Engineer: The target is an Ecp2 effector protein domain-containing protein from Xylariales, or possibly one domain of it: MRFVVSTLPAIALFSKLAIAQDDQWGIWFFSDGCHDTNGYSGTPGDKDKVLTCMPAQTSDPDGNEVPGPYTNIVTSNFESLGMKATLWNDTVCRELITTIDTDGCQVVPANNQIQAFNIGPK

The starting design is a 92-residue minibinder: MKKITEKYVKELLEYAEKIAKKFLKKEKDREKFVKIVEETIEEAVENGEKEFEASEINIIFFEFVEEEYGRVLTMKEALALNDLLQEFLKEN

The two are predicted to dock like this:
């Protein structure tokens, strides 16, 4: 649980933070194995979020883009929210790599680089 | 996927114009992008295709930016473009 200490302004901000955790999926891209995503910013969303062609991107704790080429993906809450990602070997979503509908760490098949992705319901 | 009709083509071109207006500063680039979308739809019809995905217009825009400006869309730009597509799909 990610609650902020109650000595801060205890207004709508905290109630909105309390809504989000189990109702949000996340996806992160890495180039050298899977990493603990703590401190990294990926792409998050809720079960109704549809993304139809997005550049693959992860930011490190300093806010810089994690460099590619990306060969690894970490997903969270895909199984519980019924989400599917499609992974593309190009920046324009034409060269299919695979689809992902499970949680955790996965490596794409050899000779592929994740450059773009879709998200939608399974 | 929606059937290509005269009405739907008009809606697709209006969508392309909305993308162009939001993202492209130069009038000539806006006109060029919309013309590319129009020609792509016309070629699809000439090739016997019966349906056209509005998401193809987003892909054409990604390609346009790479070709004309030598860059990939940023995540912020891609999210804004995706929002326009979802709005279009809800209305059509």
């Amino acid at each position: 649980m990610r609650f902020v200490v109650s000595t801060l302004p205890a207004i709508a901000l905290f109630s909105k933070l309390a809504i989000a955790q189990d109702d949000q999926w996340g996806i992160w891209f890495f180039s050298d194995g899977c990493h603990d995503t703590n401190g990294y910013s990926g792409t998050p969303g809720d079960k109704d979020k549809v993304l139809t062609c997005m550049p693959a991107q992860t930011s490190d704790p300093d806010g810089n883009e994690v460099p590619g080429p990306y060969t690894n993906i970490v997903t969270s809450n895909f199984e519980s929210l019924g989400m599917k990602a499609t992974l593309w070997n190009d920046t324009v979503c034409r060269e299919l790599i695979t689809t992902i509908d499970t949680d955790g760490c996965q490596v794409v098949p050899a000779n592929n680089q994740i450059q773009a992705f879709n998200i939608g319901p399974k | 996927m929606k059937k290509i009709t005269e009405k739907y083509v008009k809606e697709l071109l209006e969508y392309a114009e909305k993308i162009a207006k939001k993202f492209l500063k130069k009038e000539k680039d806006r006109e060029k992008f919309v013309k590319i979308v129009e020609e792509t739809i016309e070629e699809a019809v000439e090739n016997g295709e019966k349906e056209f995905e509005a998401s193809e217009i987003n892909i054409i825009f990604f390609e346009f930016v790479e070709e004309e400006y030598g860059r990939v869309l940023t995540m912020k730009e891609a999210l804004a473009l995706n929002d326009l597509l979802q709005e279009f799909l809800k209305e059509n």

Where do they meet?

Analyst: The binder's third and fourth helices lie against a target strand running from Leu51 to Pro55, along with loop residues that include Val50, Thr91, Val92 and Arg94. Every structure and outcome here is computed, with each verdict coming from a predicted interface and none from an experiment. Each step mutates the binder and is compared with the parent, the best design up to that point.

Engineer: What does p.Glu63Asp + p.Glu66Gln do in helix 3?

Analyst: It underperforms in silico. In the parent, Glu63 rests against the target's Val92 and forms a salt bridge with Arg94, while Glu66 hydrogen-bonds to Thr91. The variant has no reliable placement. Aspartate shortens one side chain and glutamine neutralizes the other, and either could be responsible.

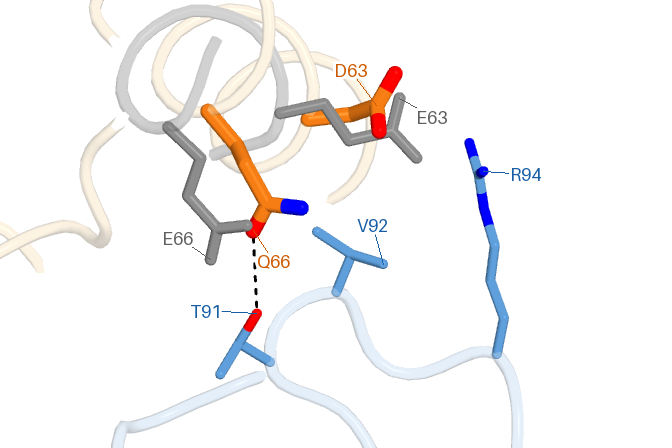
Close-up of p.Glu63Asp + p.Glu66Gln near Thr91, Val92 and Arg94, with old side chains gray, new ones orange and target residues blue. These views use one predicted model apiece and draw its polar contacts as dashes; the text counts only contacts that most of the models share.

Engineer: And p.Glu66Arg + p.Ala78Tyr?

Analyst: The modelled interface deteriorates. In helix 4, Tyr78 keeps alanine's contact with the target's Met54 and adds Pro55, but Arg66 finds no lasting partner. The binder also loses the Glu63 salt bridge, Val72's contact with Thr91 and Met75's with Met54, although Ile59 gains Val92. Charge reversal and added bulk arrive together, so the blame can't be divided.

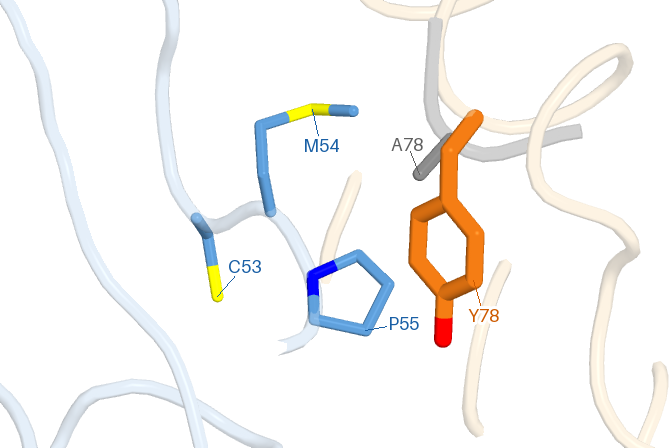
Close-up of p.Ala78Tyr with the target's Cys53, Met54 and Pro55.

Engineer: What about p.Asn82Leu, in helix 4?

Analyst: Predicted affinity falls sharply. The parent's Asn82 hydrogen-bonds to the target backbone at Val50 and Thr52, bonds to the Thr52 side chain and touches Leu51. Leucine is similar in size, but the variant cannot be docked with confidence. It probably leaves polar groups along the strand edge without a partner.

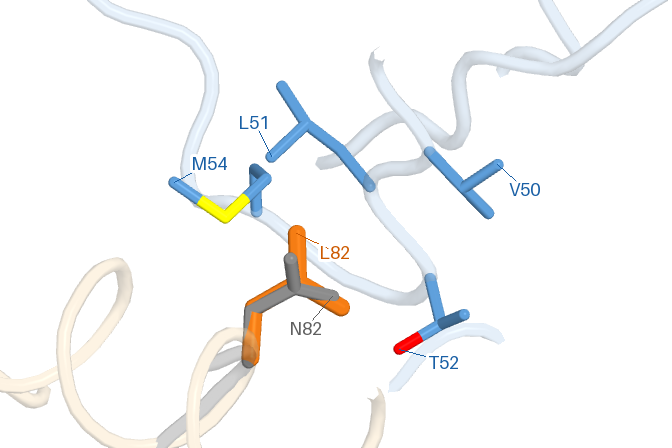
The p.Asn82Leu variant laid onto the parent's pose, beside target Val50, Leu51 and Thr52.

Engineer: How does p.Leu79Tyr + p.Asn82Val fare?

Analyst: It underperforms badly in silico, with no dependable binding mode. Leu79, in helix 4, normally leans on the target's Met54, where tyrosine may be too bulky. Valine also removes the hydrogen-bonding amide at 82, so this says little about tyrosine alone.

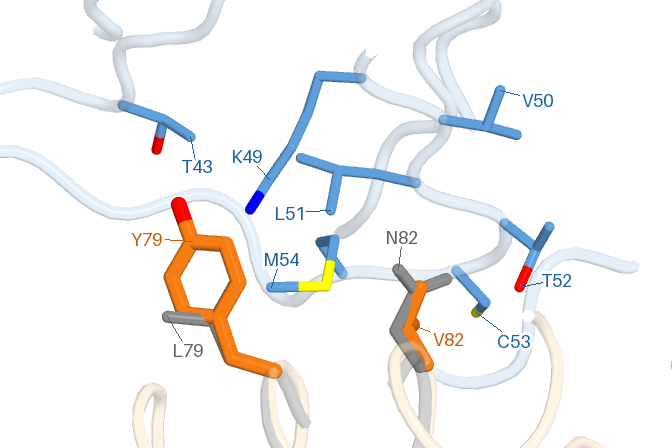
The p.Leu79Tyr + p.Asn82Val variant overlaid on the parent's pose, with target residues including Val50, Leu51, Thr52 and Met54.

Engineer: And p.Leu79Lys by itself?

Analyst: It is predicted to impair binding severely. A charged side chain replaces the leucine facing the target's Met54, and the complex becomes uncertain. I infer that this greasy patch cannot compensate lysine for the water it would have to shed.

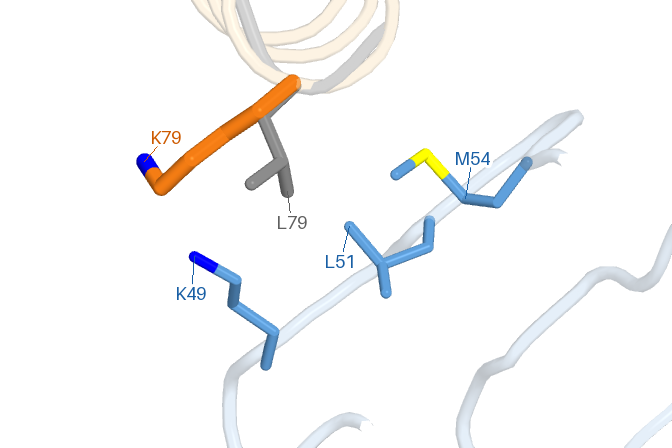
The p.Leu79Lys variant in the parent's pose, near target Lys49, Leu51 and Met54.

Engineer: What happens with p.Gln86Met, farther along helix 4?

Analyst: The modelled interaction gets stronger. Both glutamine and methionine touch the target's Val50, but methionine offers a nonpolar surface that plausibly suits valine better. The binder's Met75, already against Met54 and Pro55, also reaches Gln57. This design becomes the parent.

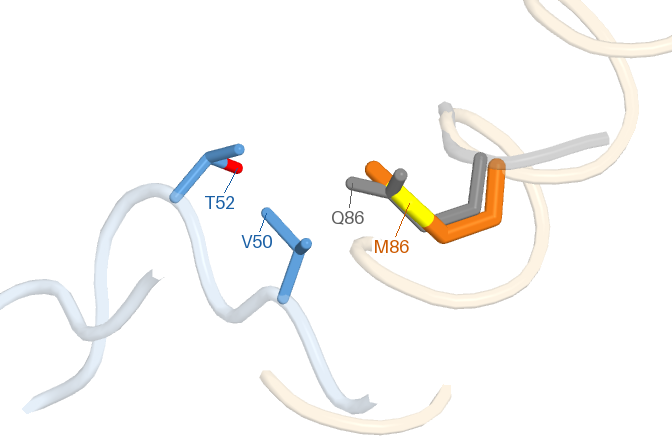
Close-up of p.Gln86Met with the target's Val50 and Thr52.

Engineer: Next door, what does p.Leu85Lys do?

Analyst: The modelled interface deteriorates greatly. Leu85 lies against the target's Thr52 in the parent, whereas the lysine variant has no well-defined position on the target. Placing a charge against that threonine may be costly, or leucine's shape may matter.

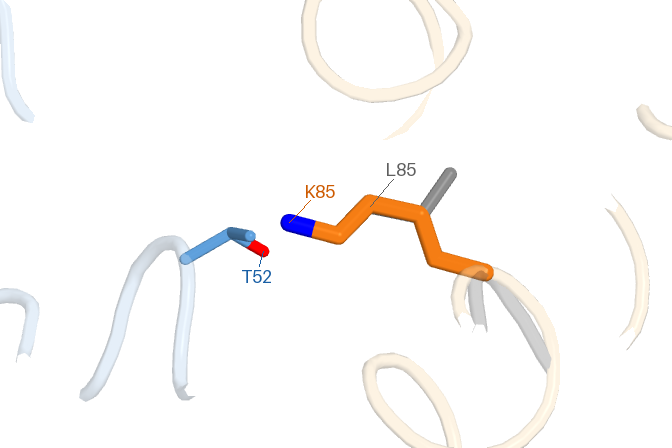
The p.Leu85Lys variant superposed on the parent's pose, next to target Thr52.

Engineer: How about p.Glu56Leu + p.Leu89Lys?

Analyst: Predicted affinity drops steeply, and no credible arrangement emerges. In this parent, Glu56 of helix 3 also forms a salt bridge with the target's Arg94, which leucine cannot do. Leu89, in helix 4, has no consistent target contact. The missing charge pair is the more visible explanation, but Lys89 could disturb the binder itself.

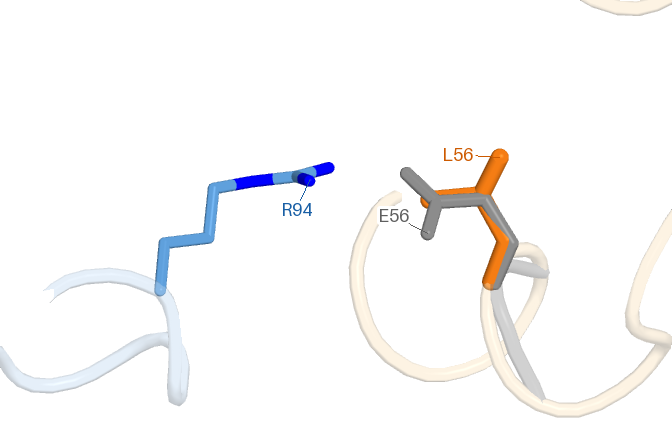
Close-up of p.Glu56Leu and target Arg94, with the variant laid onto the parent's pose.

Engineer: What does p.Leu85Met give?

Analyst: It underperforms by a wide margin in silico. Methionine is nonpolar like the leucine touching the target's Thr52, yet the placement again becomes unreliable. Charge alone therefore cannot account for both results at 85. Leucine's branched shape may be what fits, though the contacts don't establish that.

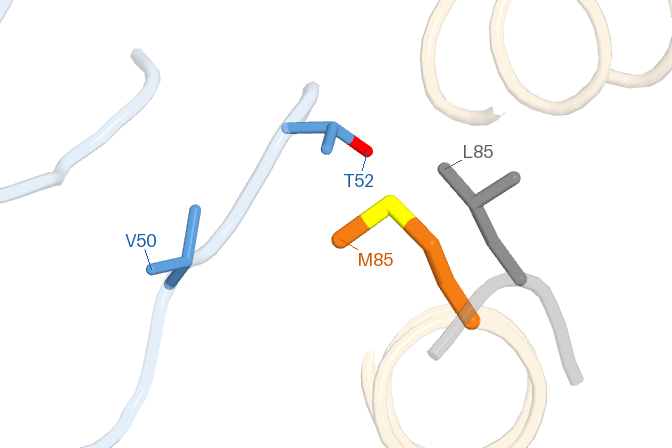
Close-up of p.Leu85Met with the target's Val50 and Thr52.

Engineer: Back in helix 3, what about p.Glu66Asn?

Analyst: The modelled interaction gets much weaker. The shorter Asn66 touches the target's Val92 and no longer bonds to Thr91. Asn82 trades its hydrogen bonds to the Val50 backbone and Thr52 side chain for simple contact with Thr52. Leu85 leaves that threonine, while Ile59 meets it and Met86 reaches Lys49. Glutamate's reach and charge may help hold the binder in register.

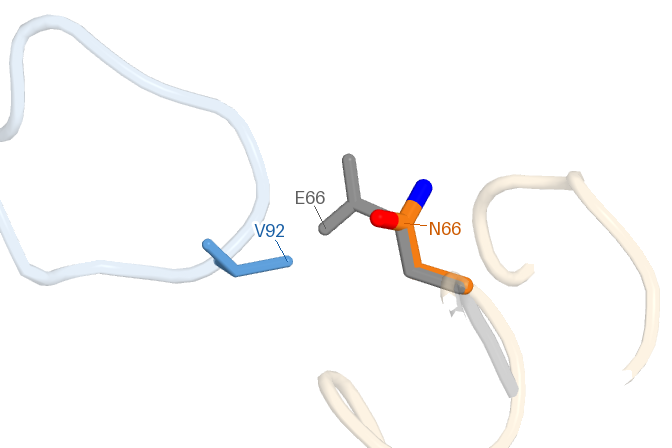
Close-up of p.Glu66Asn near target Val92, with the old binder laid onto the new pose.

Engineer: And p.Asn82Ala?

Analyst: This is predicted to impair binding heavily, leaving the docking unresolved. Alanine is too small to crowd the target's Val50, Leu51 or Thr52, but its side chain cannot hydrogen-bond to them. Together with the leucine result, that points to the missing amide as the problem.

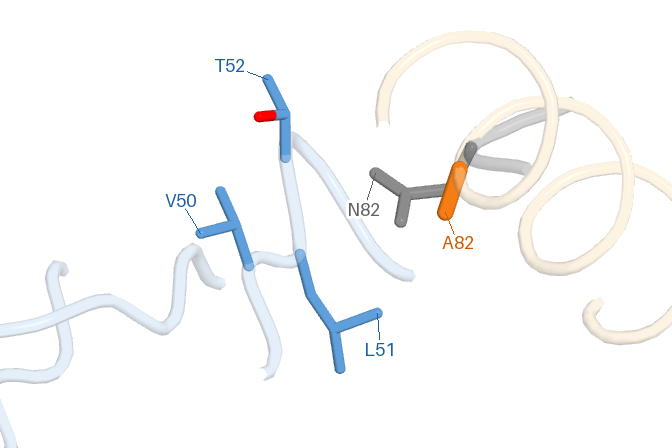
Close-up of p.Asn82Ala with the target's Val50, Leu51 and Thr52.

Engineer: What comes of p.Glu56Leu + p.Asn82Ser?

Analyst: Predicted affinity falls a long way, with no trustworthy complex. Leu56 cannot pair with the target's Arg94. Serine can hydrogen-bond, but is probably too short to span Val50 and Thr52 as asparagine does. Neither mutation is tested alone.

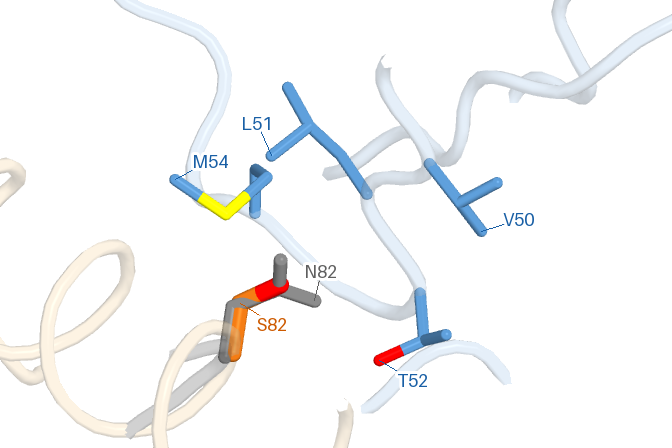
Close-up of p.Asn82Ser in the parent's pose, beside target Val50, Leu51 and Thr52.

Engineer: And p.Glu56Asp + p.Asp83Glu, which keeps both charges?

Analyst: The modelled interface deteriorates markedly, and the binder's position is uncertain. Asp56 may fall short of the target's Arg94. Asp83, in helix 4, only grazes Lys49 in the parent, but lengthening it could matter too. Preserving charge is evidently insufficient for this pair.

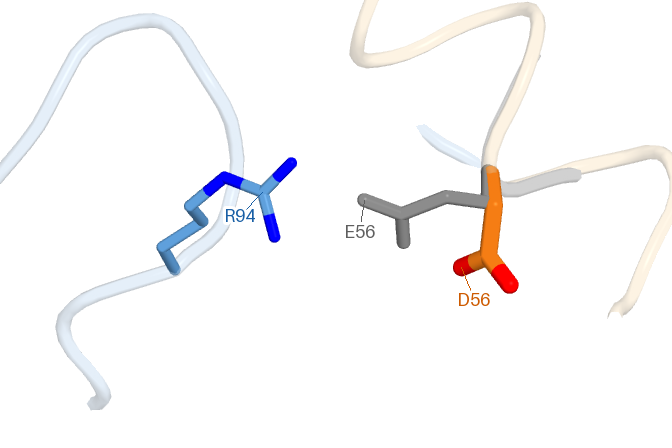
Close-up of p.Glu56Asp and target Arg94, with the variant overlaid on the parent's pose.

Engineer: How does p.Glu63Ile compare?

Analyst: It underperforms the parent in silico. Isoleucine keeps the contact with the target's Val92 but gives up the salt bridge to Arg94. Glutamate seems to do double duty, laying its carbon chain against valine and presenting its charged tip to arginine.

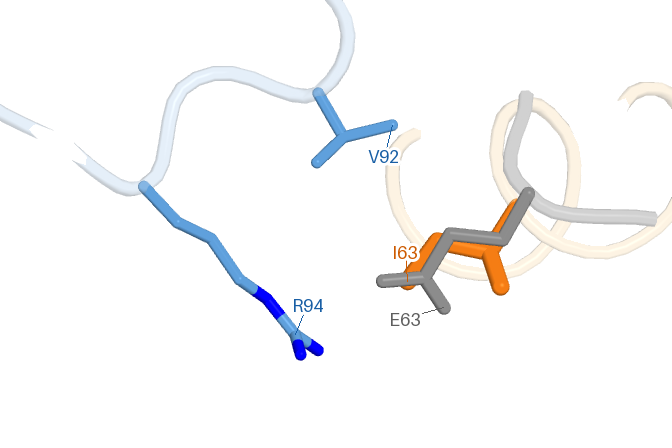
Close-up of p.Glu63Ile with the target's Val92 and Arg94.

Engineer: What about its neighbor, p.Phe62His?

Analyst: The modelled interaction gets much stronger, making this the new parent. Phe62 sits against the target's Cys53 and Pro55. Histidine keeps a ring against Cys53 and adds a hydrogen bond to its backbone, which likely drives the gain. Ile59 also reaches Cys53, and Glu66 touches Val92.

As with p.Glu66Asn, Leu85 leaves Thr52, and Asn82 swaps its bonds to the Val50 backbone and Thr52 side chain for simple contact. Those losses alone therefore don't decide an outcome. Asn82 retains its bond to the Thr52 backbone.

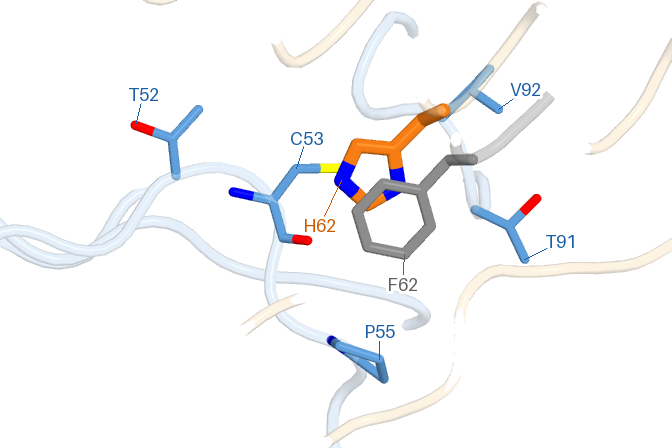
Close-up of p.Phe62His with target residues including Cys53, Pro55 and Val92.

Engineer: What does p.Val72Ser + p.Leu79Met do?

Analyst: It is predicted to improve binding, and both mutations carry forward. In the loop between the helices, Ser72 only brushes the target's Thr91, where valine made fuller contact. Met79 keeps Met54 and extends to Leu51, while Asn82 regains its bond to the Val50 backbone and loses its simple contact with Thr52. A flexible nonpolar chain plausibly suits this patch, but neither mutation can take sole credit.

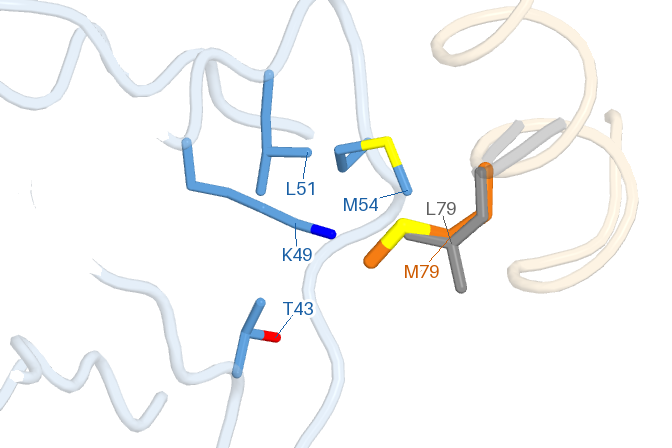
Close-up of p.Leu79Met with target residues including Leu51 and Met54.

Engineer: And p.Glu63Leu on that parent?

Analyst: Predicted affinity falls. Like isoleucine, leucine touches the target's Val92 but cannot pair with Arg94. Glu56 loses its salt bridge as well, and Met79 slips off Leu51, although Ala78 gains Pro55. Again, nonpolar contact seems a poor substitute for the acid.

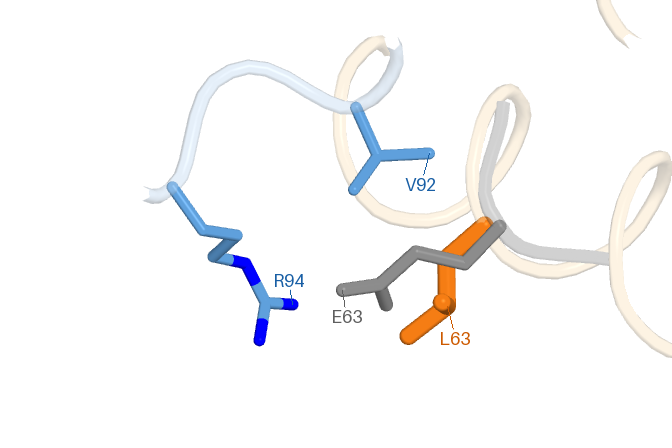
Close-up of p.Glu63Leu with the target's Val92 and Arg94.

Engineer: What about p.Glu63Pro?

Analyst: The modelled interface deteriorates sharply. Proline touches the target's Val92 and Arg94 but forms no salt bridge. Glu56 parts from Arg94, and Ile59 leaves both Arg94 and Cys53. Instead, Glu66 pairs with the arginine, Glu67 touches it and Asn58 meets Thr52. Proline lacks the backbone NH that a helix uses, so distortion of helix 3 may compound the lost charge.

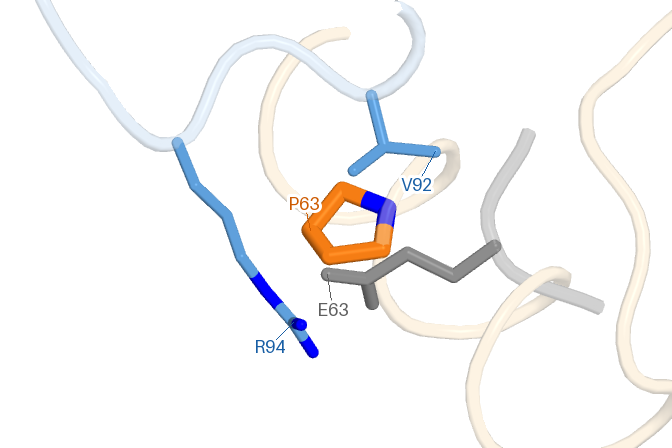
Close-up of p.Glu63Pro with the target's Val92 and Arg94.

Engineer: Which design is best overall?

Analyst: The one carrying p.Phe62His + p.Val72Ser + p.Leu79Met + p.Gln86Met. It far outperforms the start in silico, and its interface is predicted with confidence. Its sequence is: MKKITEKYVKELLEYAEKIAKKFLKKEKDREKFVKIVEETIEEAVENGEKEFEASEINIIFHEFVEEEYGRSLTMKEAMALNDLLMEFLKEN

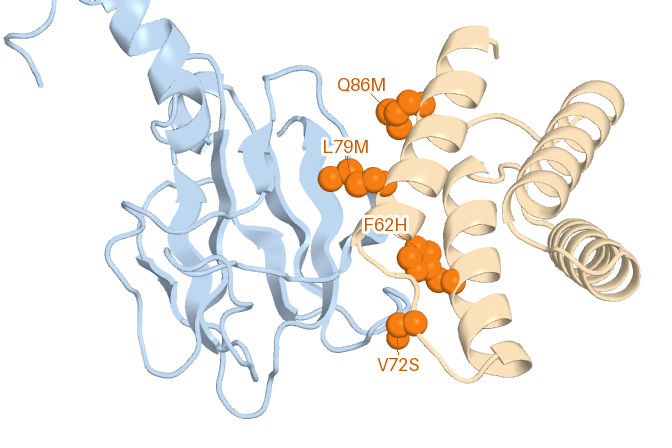
The whole final complex, with the target pale blue, the binder pale orange and side chains that differ from the start as orange spheres.

Engineer: So what does this target want from a binder?

Analyst: The predictions favor polar side chains that meet the target's backbone: histidine at binder position 62 for Cys53, and asparagine at 82 for Val50 and Thr52. Around them they favor nonpolar cover, with Met86 on the target's Val50, Met79 on Leu51 and Met54, Ala78 on Met54, and Met75 across Met54, Pro55 and Gln57. Ile59 lies against Cys53 and Arg94.

At the target's Thr91 to Arg94 loop, they favor glutamates: binder positions 56 and 63 pair with Arg94, and 66 bonds to Thr91. The case for Glu56 is less direct, since it only ever changes alongside another residue.

They disfavor replacing Asn82, putting lysine at 79, using asparagine at 66, or trading Glu63 for a nonpolar residue, especially proline. Leu85 also looks worth keeping over lysine or methionine, although it makes no steady target contact in the final model.